Designing a minibinder against a stress-response A/B barrel protein

The target is a stress-response A/B barrel domain-containing protein from Dictyostelia, and the sequence used here may be just one domain of it. The site is a stretch of helices and adjoining loops, where aromatic and proline rings lie alongside polar and charged side chains, several of them acidic.

Target sequence: MSEQSLEHILFMQIKEDTSDTDIKRLTDCMEELKQLPGVLNISFGRNFSDRSGGYNWGYRVLFEKKSDLDFYGPHPIHEKLKAILNEVKSGPPLVCDYLVPKFPFNKY

Starting design, a helical minibinder of 65 residues: SLEEWYERALPRVRRILAELAAGGGLSAEQRQEHLDTIESFQKWMEKAAKEHPRIAEEARRMLAQ

Predicted complex (target, then binder):
């Protein structure tokens, strides 16, 4: 377990009329989340696939270890993100959680 | 708030520490999951220490047991 990282992926349904201001509220909150321990990376972007199934945004958090999700989930910054998402969502997300080998550290 | 986050995390962390101290009844996988959780808790509390030093100090004392 300590040798694996967690991919935490959401396919999101966000209202098509969501303002740029509200998208910025989301991305600002995600920048705060990037500073939390064990968050290795966050990405968020519009899903341009013609096989999107109506899930128009993708959200990804790479955690150093699976247990980091336990402290991320109830964290106040994450609660802020969820509150903004509740204002703009058009339906529930799909969640995909799976373990991957840890990224090798780059010393160059 | 960070204080509420810490207070909600505390019962689970205390249970995990008690199970590790008891020694028996844990598979190797369960023991490793517990150790990983404690390591994550420590990292997350160290980040919180900059804003809530008393909570971080209390967490360190608990983990030193």
């Amino acid at each position: 377990m300590s040798e694996q990282s967690l991919e935490h992926i959401l396919f999101m349904q966000i209202k098509e009329d969501t303002s740029d201001t509200d998208i910025k509220r989301l991305t600002d909150c995600m920048e705060e989340l990037k500073q939390l321990p064990g968050v290795l990376n966050i990405s968020f972007g519009r899903n341009f696939s013609d096989r999107s199934g109506g899930y128009n945004w993708g959200y990804r958090v790479l955690f150093e270890k699976k247990s980091d999700l336990d402290f991320y989930g109830p964290h106040p910054i994450h609660e802020k993100l969820k509150a903004i998402l509740n204002e703009v969502k058009s339906g529930p997300p799909l969640v995909c959680d799976y373990l991957v080998p840890k990224f090798p550290f780059n010393k160059y | 708030s960070l204080e509420e986050w810490y207070e909600r995390a505390l019962p689970r962390v205390r249970r995990i520490l008690a199970e590790l101290a008891a020694g028996g009844g844990l598979s190797a996988e369960q023991r490793q999951e517990h150790l990983d959780t404690i390591e994550s808790f420590q990292k997350w509390m160290e980040k919180a220490a900059k804003e809530h030093p008393r909570i971080a100090e209390e967490a360190r004392r608990m983990l030193a047991q």

Nothing here rests on a binding experiment: the structures and the outcomes are all predictions.

In the starting model, the binder's first helix lies against target Asp70, Phe71 and the segment from Pro74 to Pro76. Its second helix runs from the target's N-terminus, past target Glu64, Lys65, Ser67, Asp68 and Phe71, to the loop around target Pro37. Each mutant is made from the best design so far, which I call the baseline, and is compared with it. Mutations are always in the binder.

1. Tyrosine in place of Asp36 appears highly detrimental to predicted binding. In the baseline, this second-helix aspartate rests against target Met1 and Ser2, hydrogen bonds to the backbone of Ser2, and uses its own backbone to bond with target Ser67. The mutant cannot be placed reliably on the target, so its contacts are unknown. A bulky, neutral ring is plausibly a poor substitute for a short carboxylate in this polar corner. Asp36 stays.

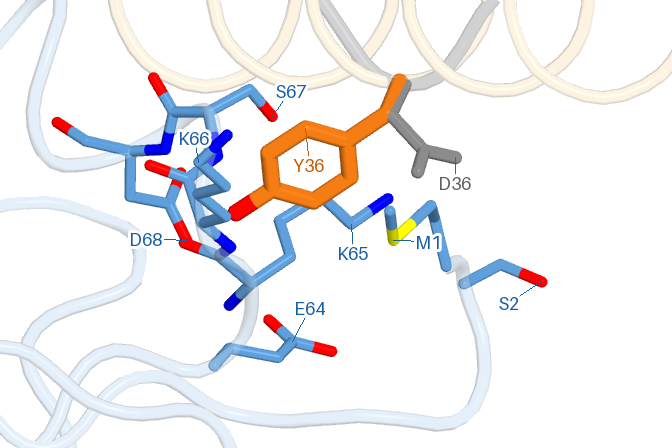
Tyrosine (orange) in place of Asp36 (gray), overlaid on the baseline pose, with target residues in blue, including Met1, Ser2, Lys65 and Ser67. In every panel, a dashed line is a polar contact in that particular model; a bond that most other predictions lack is treated as absent in the text.

2. With lysine in place of Arg12, lysine in place of Ser40 and tryptophan in place of Phe41, one would expect the mutant to bind far more weakly than the baseline. Arg12, on the first helix, normally forms a salt bridge with target Asp70. On the second helix, Ser40 hydrogen bonds to target Ser67 and Asp68, and both Ser40 and Phe41 touch target Phe71. No dependable complex emerges for the mutant. Enlarging adjacent side chains could crowd the surface around Phe71, but no single mutation can be blamed, and none is kept.

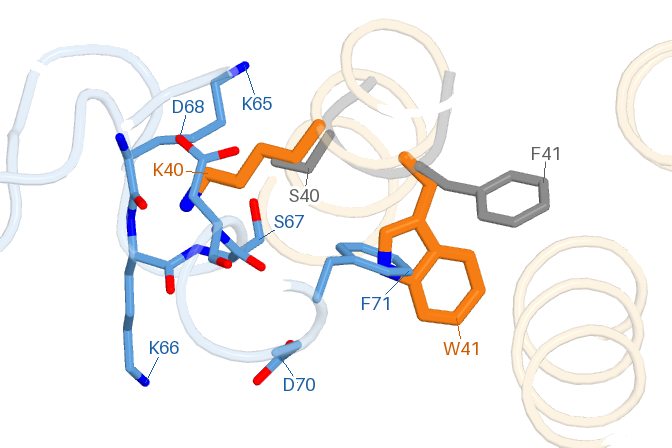
Lysine in place of Ser40 and tryptophan in place of Phe41, overlaid on the baseline pose near target Ser67, Asp68 and Phe71.

3. The binder bearing methionine in place of Ser1, valine in place of Asp36 and tyrosine in place of Ser40 is predicted to engage the target much less tightly than the baseline does. Ser1, at the binder's tip, only grazes target Pro76, whereas Asp36 and Ser40 supply hydrogen bonds from the second helix. Valine's side chain cannot make such bonds, and tyrosine needs far more room than serine. Either could matter, though the mutant has no trustworthy pose in which to check. The starting design remains the baseline.

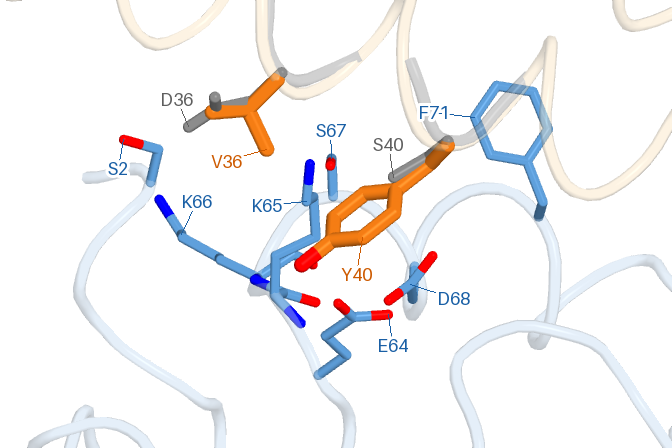
Tyrosine in place of Ser40 and valine in place of Asp36, overlaid on the baseline pose near target Ser2, Ser67, Asp68 and Phe71.

4. Glutamate in place of Leu2, tyrosine in place of Trp5 and arginine in place of Lys43 together appear beneficial to modelled binding. On the first helix, Leu2's packing against target His75 and Pro76 gives way to a hydrogen bond from Glu2 to His75. Tyr5 no longer packs against target Phe71, but retains tryptophan's hydrogen bond to that residue's backbone and its contact with target Pro74, His75 and Pro76. On the second helix, Arg43 preserves the salt bridges to target Glu64 and Asp68. Elsewhere, binder Asp36 and Glu39 settle against target Lys65, with Asp36 gaining a salt bridge, while binder Arg12 loses its packing against target Asp70 and binder Trp44 its hydrogen bond to target Asp68. Better polar pairing may explain the gain, but the credit belongs to the set. All three mutations enter the baseline.

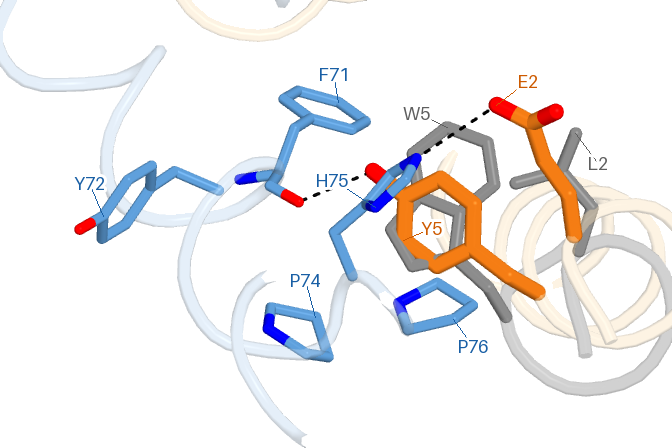
Tyrosine in place of Trp5 and glutamate in place of Leu2, beside target Phe71, Pro74, His75 and Pro76.

5. With leucine in place of Ser1, one would expect much weaker binding than the baseline's. Leucine lies against target Pro76, which serine hardly reaches, and binder Trp44 recovers its hydrogen bond to target Asp68. Both changes look favorable, so the contacts do not explain the loss. Serine often caps the start of a helix, and losing that role is one possibility. Ser1 is retained.

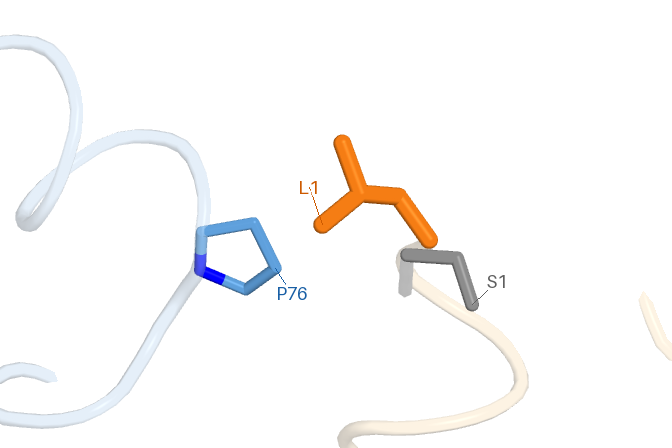
Leucine in place of Ser1, next to target Pro76.

6. The binder bearing glycine in place of Tyr5 is computed to hold the target far less tightly than the baseline does. The tyrosine ring covers target Pro74, His75 and Pro76, and the residue hydrogen bonds to the backbone of target Phe71. With glycine, no convincing bound arrangement is found. The likely cost is the lost ring, perhaps compounded by glycine's tendency to loosen a helix. Tyr5 stays.

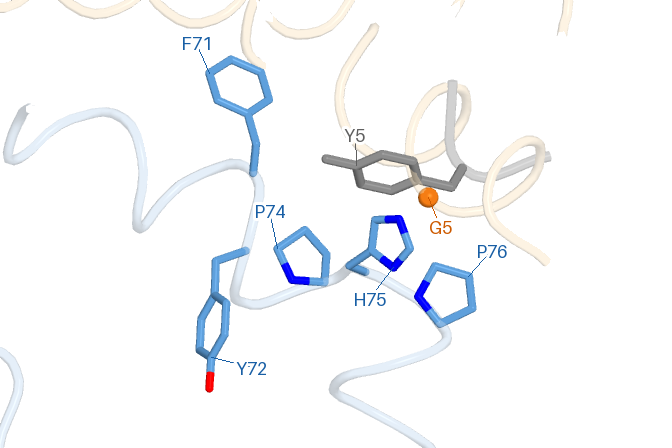
Glycine in place of Tyr5, with target Phe71, Pro74, His75 and Pro76.

7. Threonine in place of Ser40 appears to benefit predicted binding. Like serine, it sits against target Ser67, Asp68 and Phe71 and hydrogen bonds to Ser67. It gives up the bond to target Asp68, which now bonds with binder Trp44. Binder Asp36 also loses its backbone bond to target Ser67, and binder Glu39 its packing against target Lys65. My reading is that the added methyl group fills a small space more snugly while the hydroxyl keeps a partner. Thr40 joins the baseline.

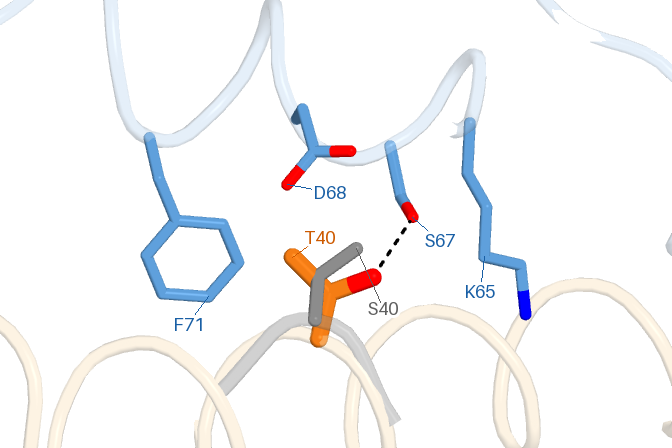
Threonine in place of Ser40, among target Lys65, Ser67, Asp68 and Phe71.

8. One would expect the mutant with arginine in place of Lys50 to bind more weakly than the baseline. This position lies farther along the second helix, and neither side chain makes lasting contact with the target. The charge is unchanged too, so the interface offers no explanation. Lys50 is kept.

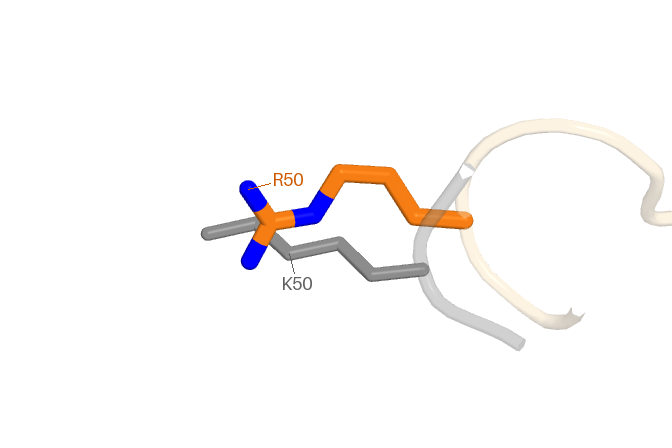
Arginine in place of Lys50, with no target residue near enough to draw.

9. The binder bearing tyrosine in place of Arg43, glutamine in place of Trp44 and asparagine in place of Lys47 is predicted to engage the target far less tightly than the baseline does. In the baseline, Arg43 pairs with target Glu64 and Asp68, and Lys47 touches target Pro37 and bonds to the backbone of target Gln35. Trp44 nestles among target Leu36, Pro37, Phe71, Tyr72 and His75, with hydrogen bonds to Asp68 and the Pro37 backbone. The mutant's placement is uncertain, probably because this part of the second helix loses charge pairing and aromatic packing at once. The set is discarded.

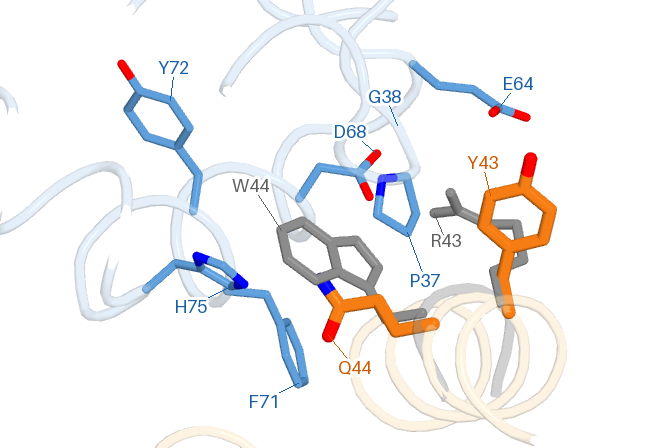
Glutamine in place of Trp44 and tyrosine in place of Arg43, overlaid on the baseline pose near target Pro37, Glu64, Asp68 and Phe71.

10. Leucine in place of Glu58 appears detrimental to computed binding. Neither residue has a persistent target contact from this third-helix position, although binder Glu2 stops packing against target His75 in the mutant. That could reflect an indirect shift in the helical bundle, but the cause is unclear. Glu58 stays.

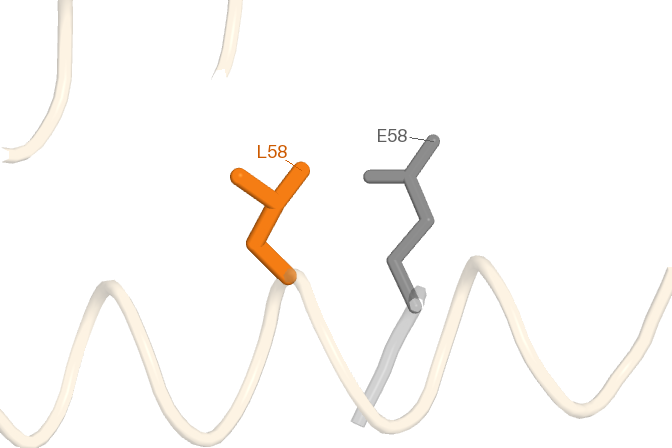
Leucine in place of Glu58, with no target residue within drawing range.

11. With arginine in place of Thr40, one would expect the binder to hold the target much more weakly than the baseline. Threonine fits closely against target Ser67, Asp68 and Phe71, while the arginine mutant yields no reliable pose. A positive charge near Asp68 may look attractive, but there seems to be too little room for a long side chain. That would also fit the lysine and tyrosine tried here alongside other mutations. Thr40 is retained.

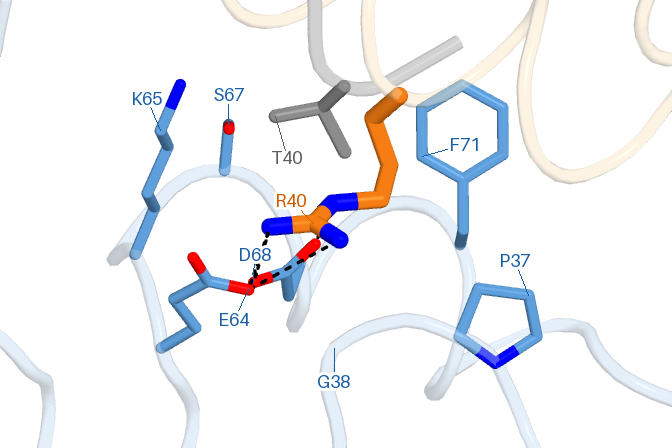
Arginine in place of Thr40, with target Glu64, Ser67, Asp68 and Phe71.

12. The binder bearing lysine in place of Trp44 is modelled as engaging the target far less tightly than the baseline does. Tryptophan's broad ring occupies the pocket lined by target Leu36, Pro37, Phe71, Tyr72 and His75, and with lysine there is no credible docking to inspect. A flexible, charged chain presumably cannot cover these largely nonpolar surfaces, even with target Asp68 nearby. This single mutation points to the importance of Trp44 itself, which stays.

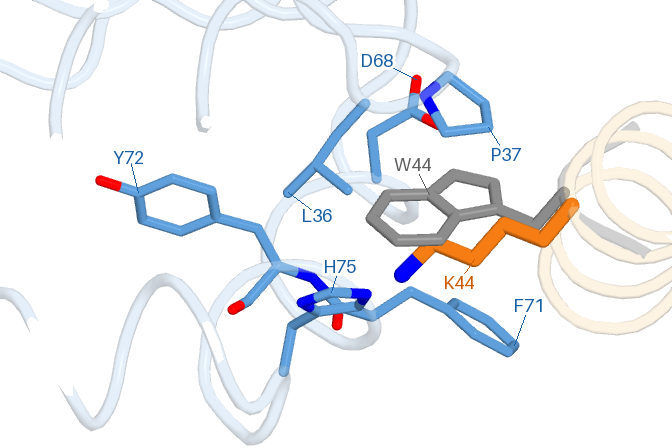
Lysine in place of Trp44, overlaid on the baseline pose among target Leu36, Pro37, Phe71, Tyr72 and His75.

13. Glutamate in place of Arg12, proline in place of Asp36 and asparagine in place of Glu39 together appear severely detrimental to predicted binding. In the current baseline Arg12 only brushes target Phe71, while Asp36 and Glu39 form salt bridges with target Lys65. The mutant's contacts cannot be assigned with confidence. It removes those acidic partners, puts a helix-breaking proline in the second helix and may bring negative charge near target Asp70. Any of these could contribute, and the baseline is unchanged.

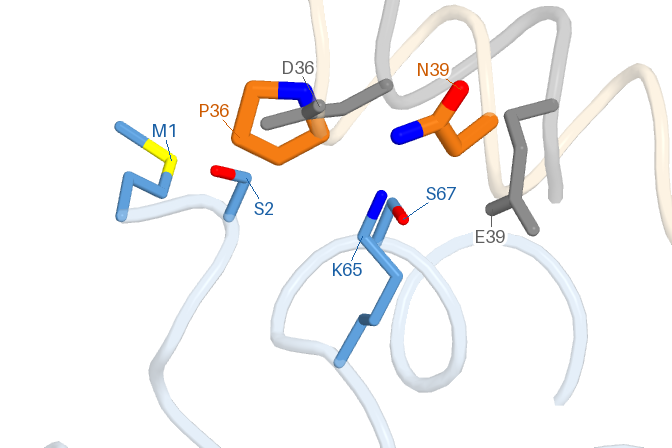
Proline in place of Asp36 and asparagine in place of Glu39, overlaid on the baseline pose near target Met1, Ser2, Lys65 and Ser67.

14. One would expect the mutant with methionine in place of Trp44 to bind far more weakly than the baseline. Methionine still touches target Pro37 and Phe71, but misses target Leu36, Tyr72 and His75 and makes none of tryptophan's hydrogen bonds. Binder Glu2 also lets go of target His75, and binder Asp36 trades its salt bridge to target Lys65 for a backbone bond to target Ser67. New bonds from binder Thr40 to target Lys65 and Asp68 apparently do not compensate. The pocket seems to need tryptophan's size and shape as well as its hydrophobicity, and Trp44 is kept.

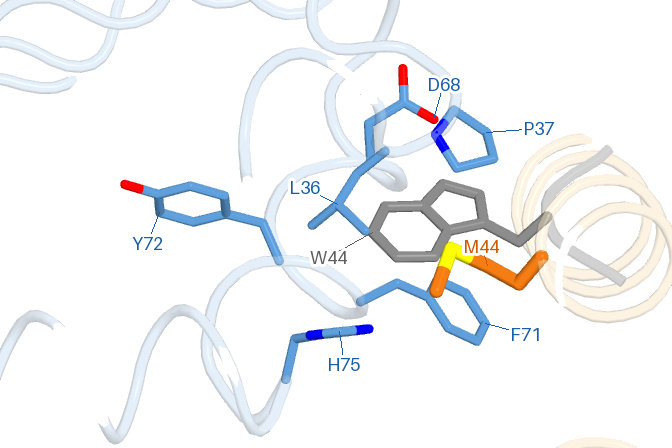
Methionine in place of Trp44, with target Leu36, Pro37, Asp68, Phe71, Tyr72 and His75.

15. The binder bearing glutamate in place of Asp36, histidine in place of Thr37 and phenylalanine in place of Lys47 is predicted to engage the target much less tightly than the baseline does. Glu36 touches target Lys65 and hydrogen bonds to target Ser67, but lacks aspartate's salt bridge. His37 meets target Phe71, as threonine does. Phe47 spreads over target Gln35, Leu36 and Pro37 without lysine's bond to the Gln35 backbone. Binder Thr40 gains a bond to target Lys65, but binder Arg43 now sits near that like charge, and binder Trp44 loses its hydrogen bonds. The added packing may come at the cost of polar alignment along the second helix. None of these mutations is carried forward.

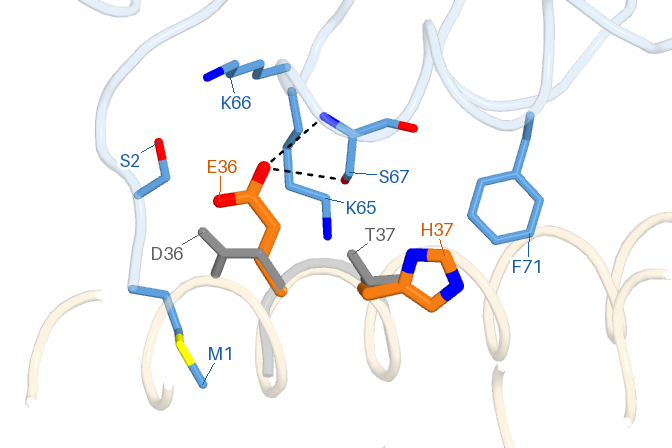
Glutamate in place of Asp36 and histidine in place of Thr37, near target Lys65, Ser67 and Phe71.

16. Alanine in place of Pro11 appears beneficial to modelled binding. Neither residue keeps contact with the target, so the contacts do not account for the gain. Proline inside a helix interrupts backbone hydrogen bonding, whereas alanine favors helical structure. The mutation may therefore steady the first helix, which carries binder Glu2 and Tyr5. Ala11 enters the baseline.

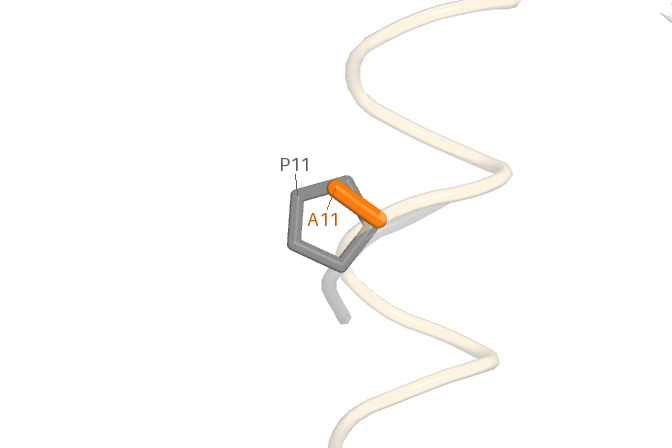
Alanine in place of Pro11, with no target residue close enough to show.

17. With glutamate in place of Ala28, serine in place of Thr40 and tyrosine in place of Met62, one would expect weaker binding than the baseline's. Binder positions 28 and 62, on the second and third helices, make no sustained target contact before or after. Ser40 regains a hydrogen bond to target Asp68 but no longer packs against it. Meanwhile, binder Ala9 reaches target Phe71 and binder Asp36 recovers its backbone bond to target Ser67. The result agrees with the earlier preference for threonine, though the distant mutations may also contribute. The baseline stands.

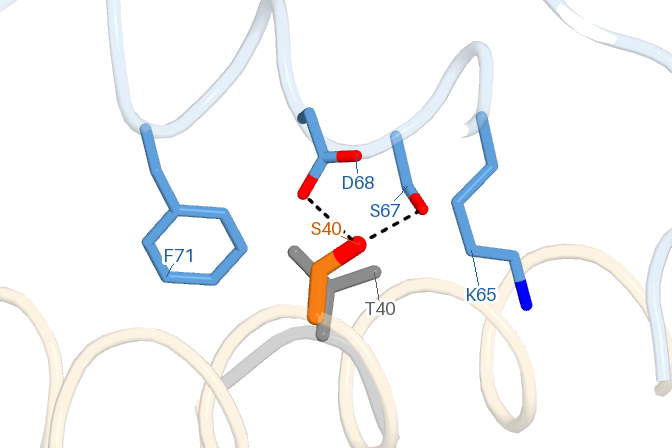
Serine in place of Thr40, among target Lys65, Ser67, Asp68 and Phe71.

18. The binder bearing lysine in place of Arg12, valine in place of Thr37 and glutamate in place of Phe41 is computed to engage the target far less tightly than the baseline does. Arg12 skims target Asp70 and Phe71, and Lys12 skims only Asp70. Val37 and Glu41 both still touch target Phe71, so the pattern of contacts says little. Exchanging a phenyl ring for a carboxylate against that aromatic surface is a plausible cost, although this mutant does not isolate it. The set is dropped.

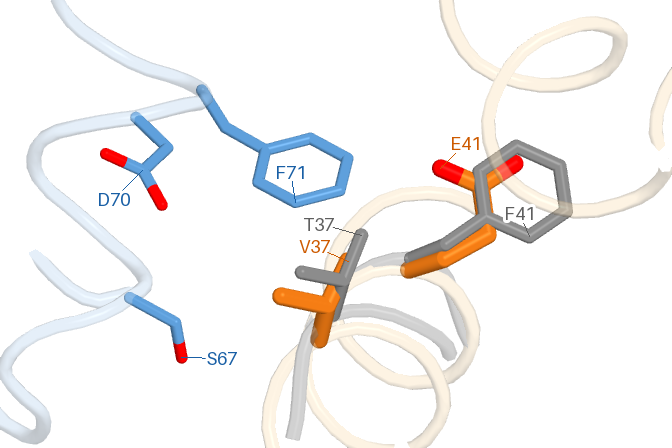
Valine in place of Thr37 and glutamate in place of Phe41, beside target Ser67, Asp70 and Phe71.

The best design overall is mutant 16, with glutamate in place of Leu2, tyrosine in place of Trp5, alanine in place of Pro11, threonine in place of Ser40 and arginine in place of Lys43. It is predicted to bind far better than the starting design, and its interface is modelled with confidence.

Final sequence: SEEEYYERALARVRRILAELAAGGGLSAEQRQEHLDTIETFQRWMEKAAKEHPRIAEEARRMLAQ

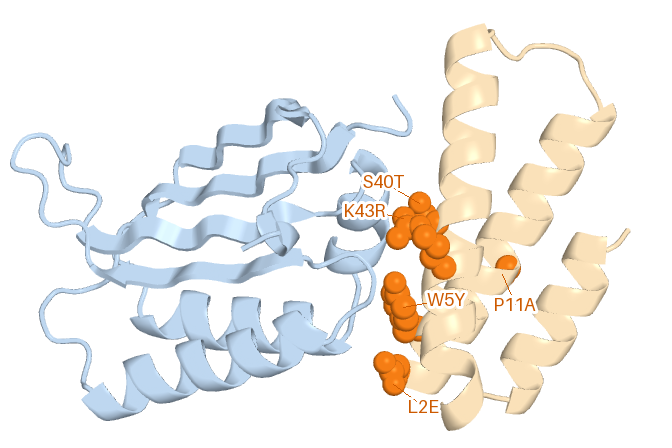
The whole final complex, with the target in pale blue, the binder in pale orange and the side chains that differ from the start as orange spheres.

So what does this target want? The predictions favor tryptophan at binder position 44, filling the pocket between target Pro37, Phe71, Tyr72 and His75, where neither methionine nor lysine substitutes. They also favor an aromatic residue at binder position 5 that covers target Pro74 to Pro76 and bonds to the Phe71 backbone. Binder position 40 does best with a small hydroxyl side chain, threonine ahead of serine. Binder Thr37 and Phe41 complete the packing around target Phe71, though neither is tested alone.

Around that core, the favored design offers binder Asp36 and Glu39 to target Lys65, binder Arg43 to target Glu64 and Asp68, binder Glu2 to target His75, and binder Lys47 to the backbone of target Gln35. Most of the support for these pairings comes from combined mutations. Away from the interface, alanine is preferred to proline at binder position 11.

On the binder, the predictions argue against bulky residues at positions 36 and 40, glycine at 5, leucine at 1 and, more tentatively, a charge at 41. Positions that never settle against the target also need care, since mutations at 50 and 58 each weaken predicted binding.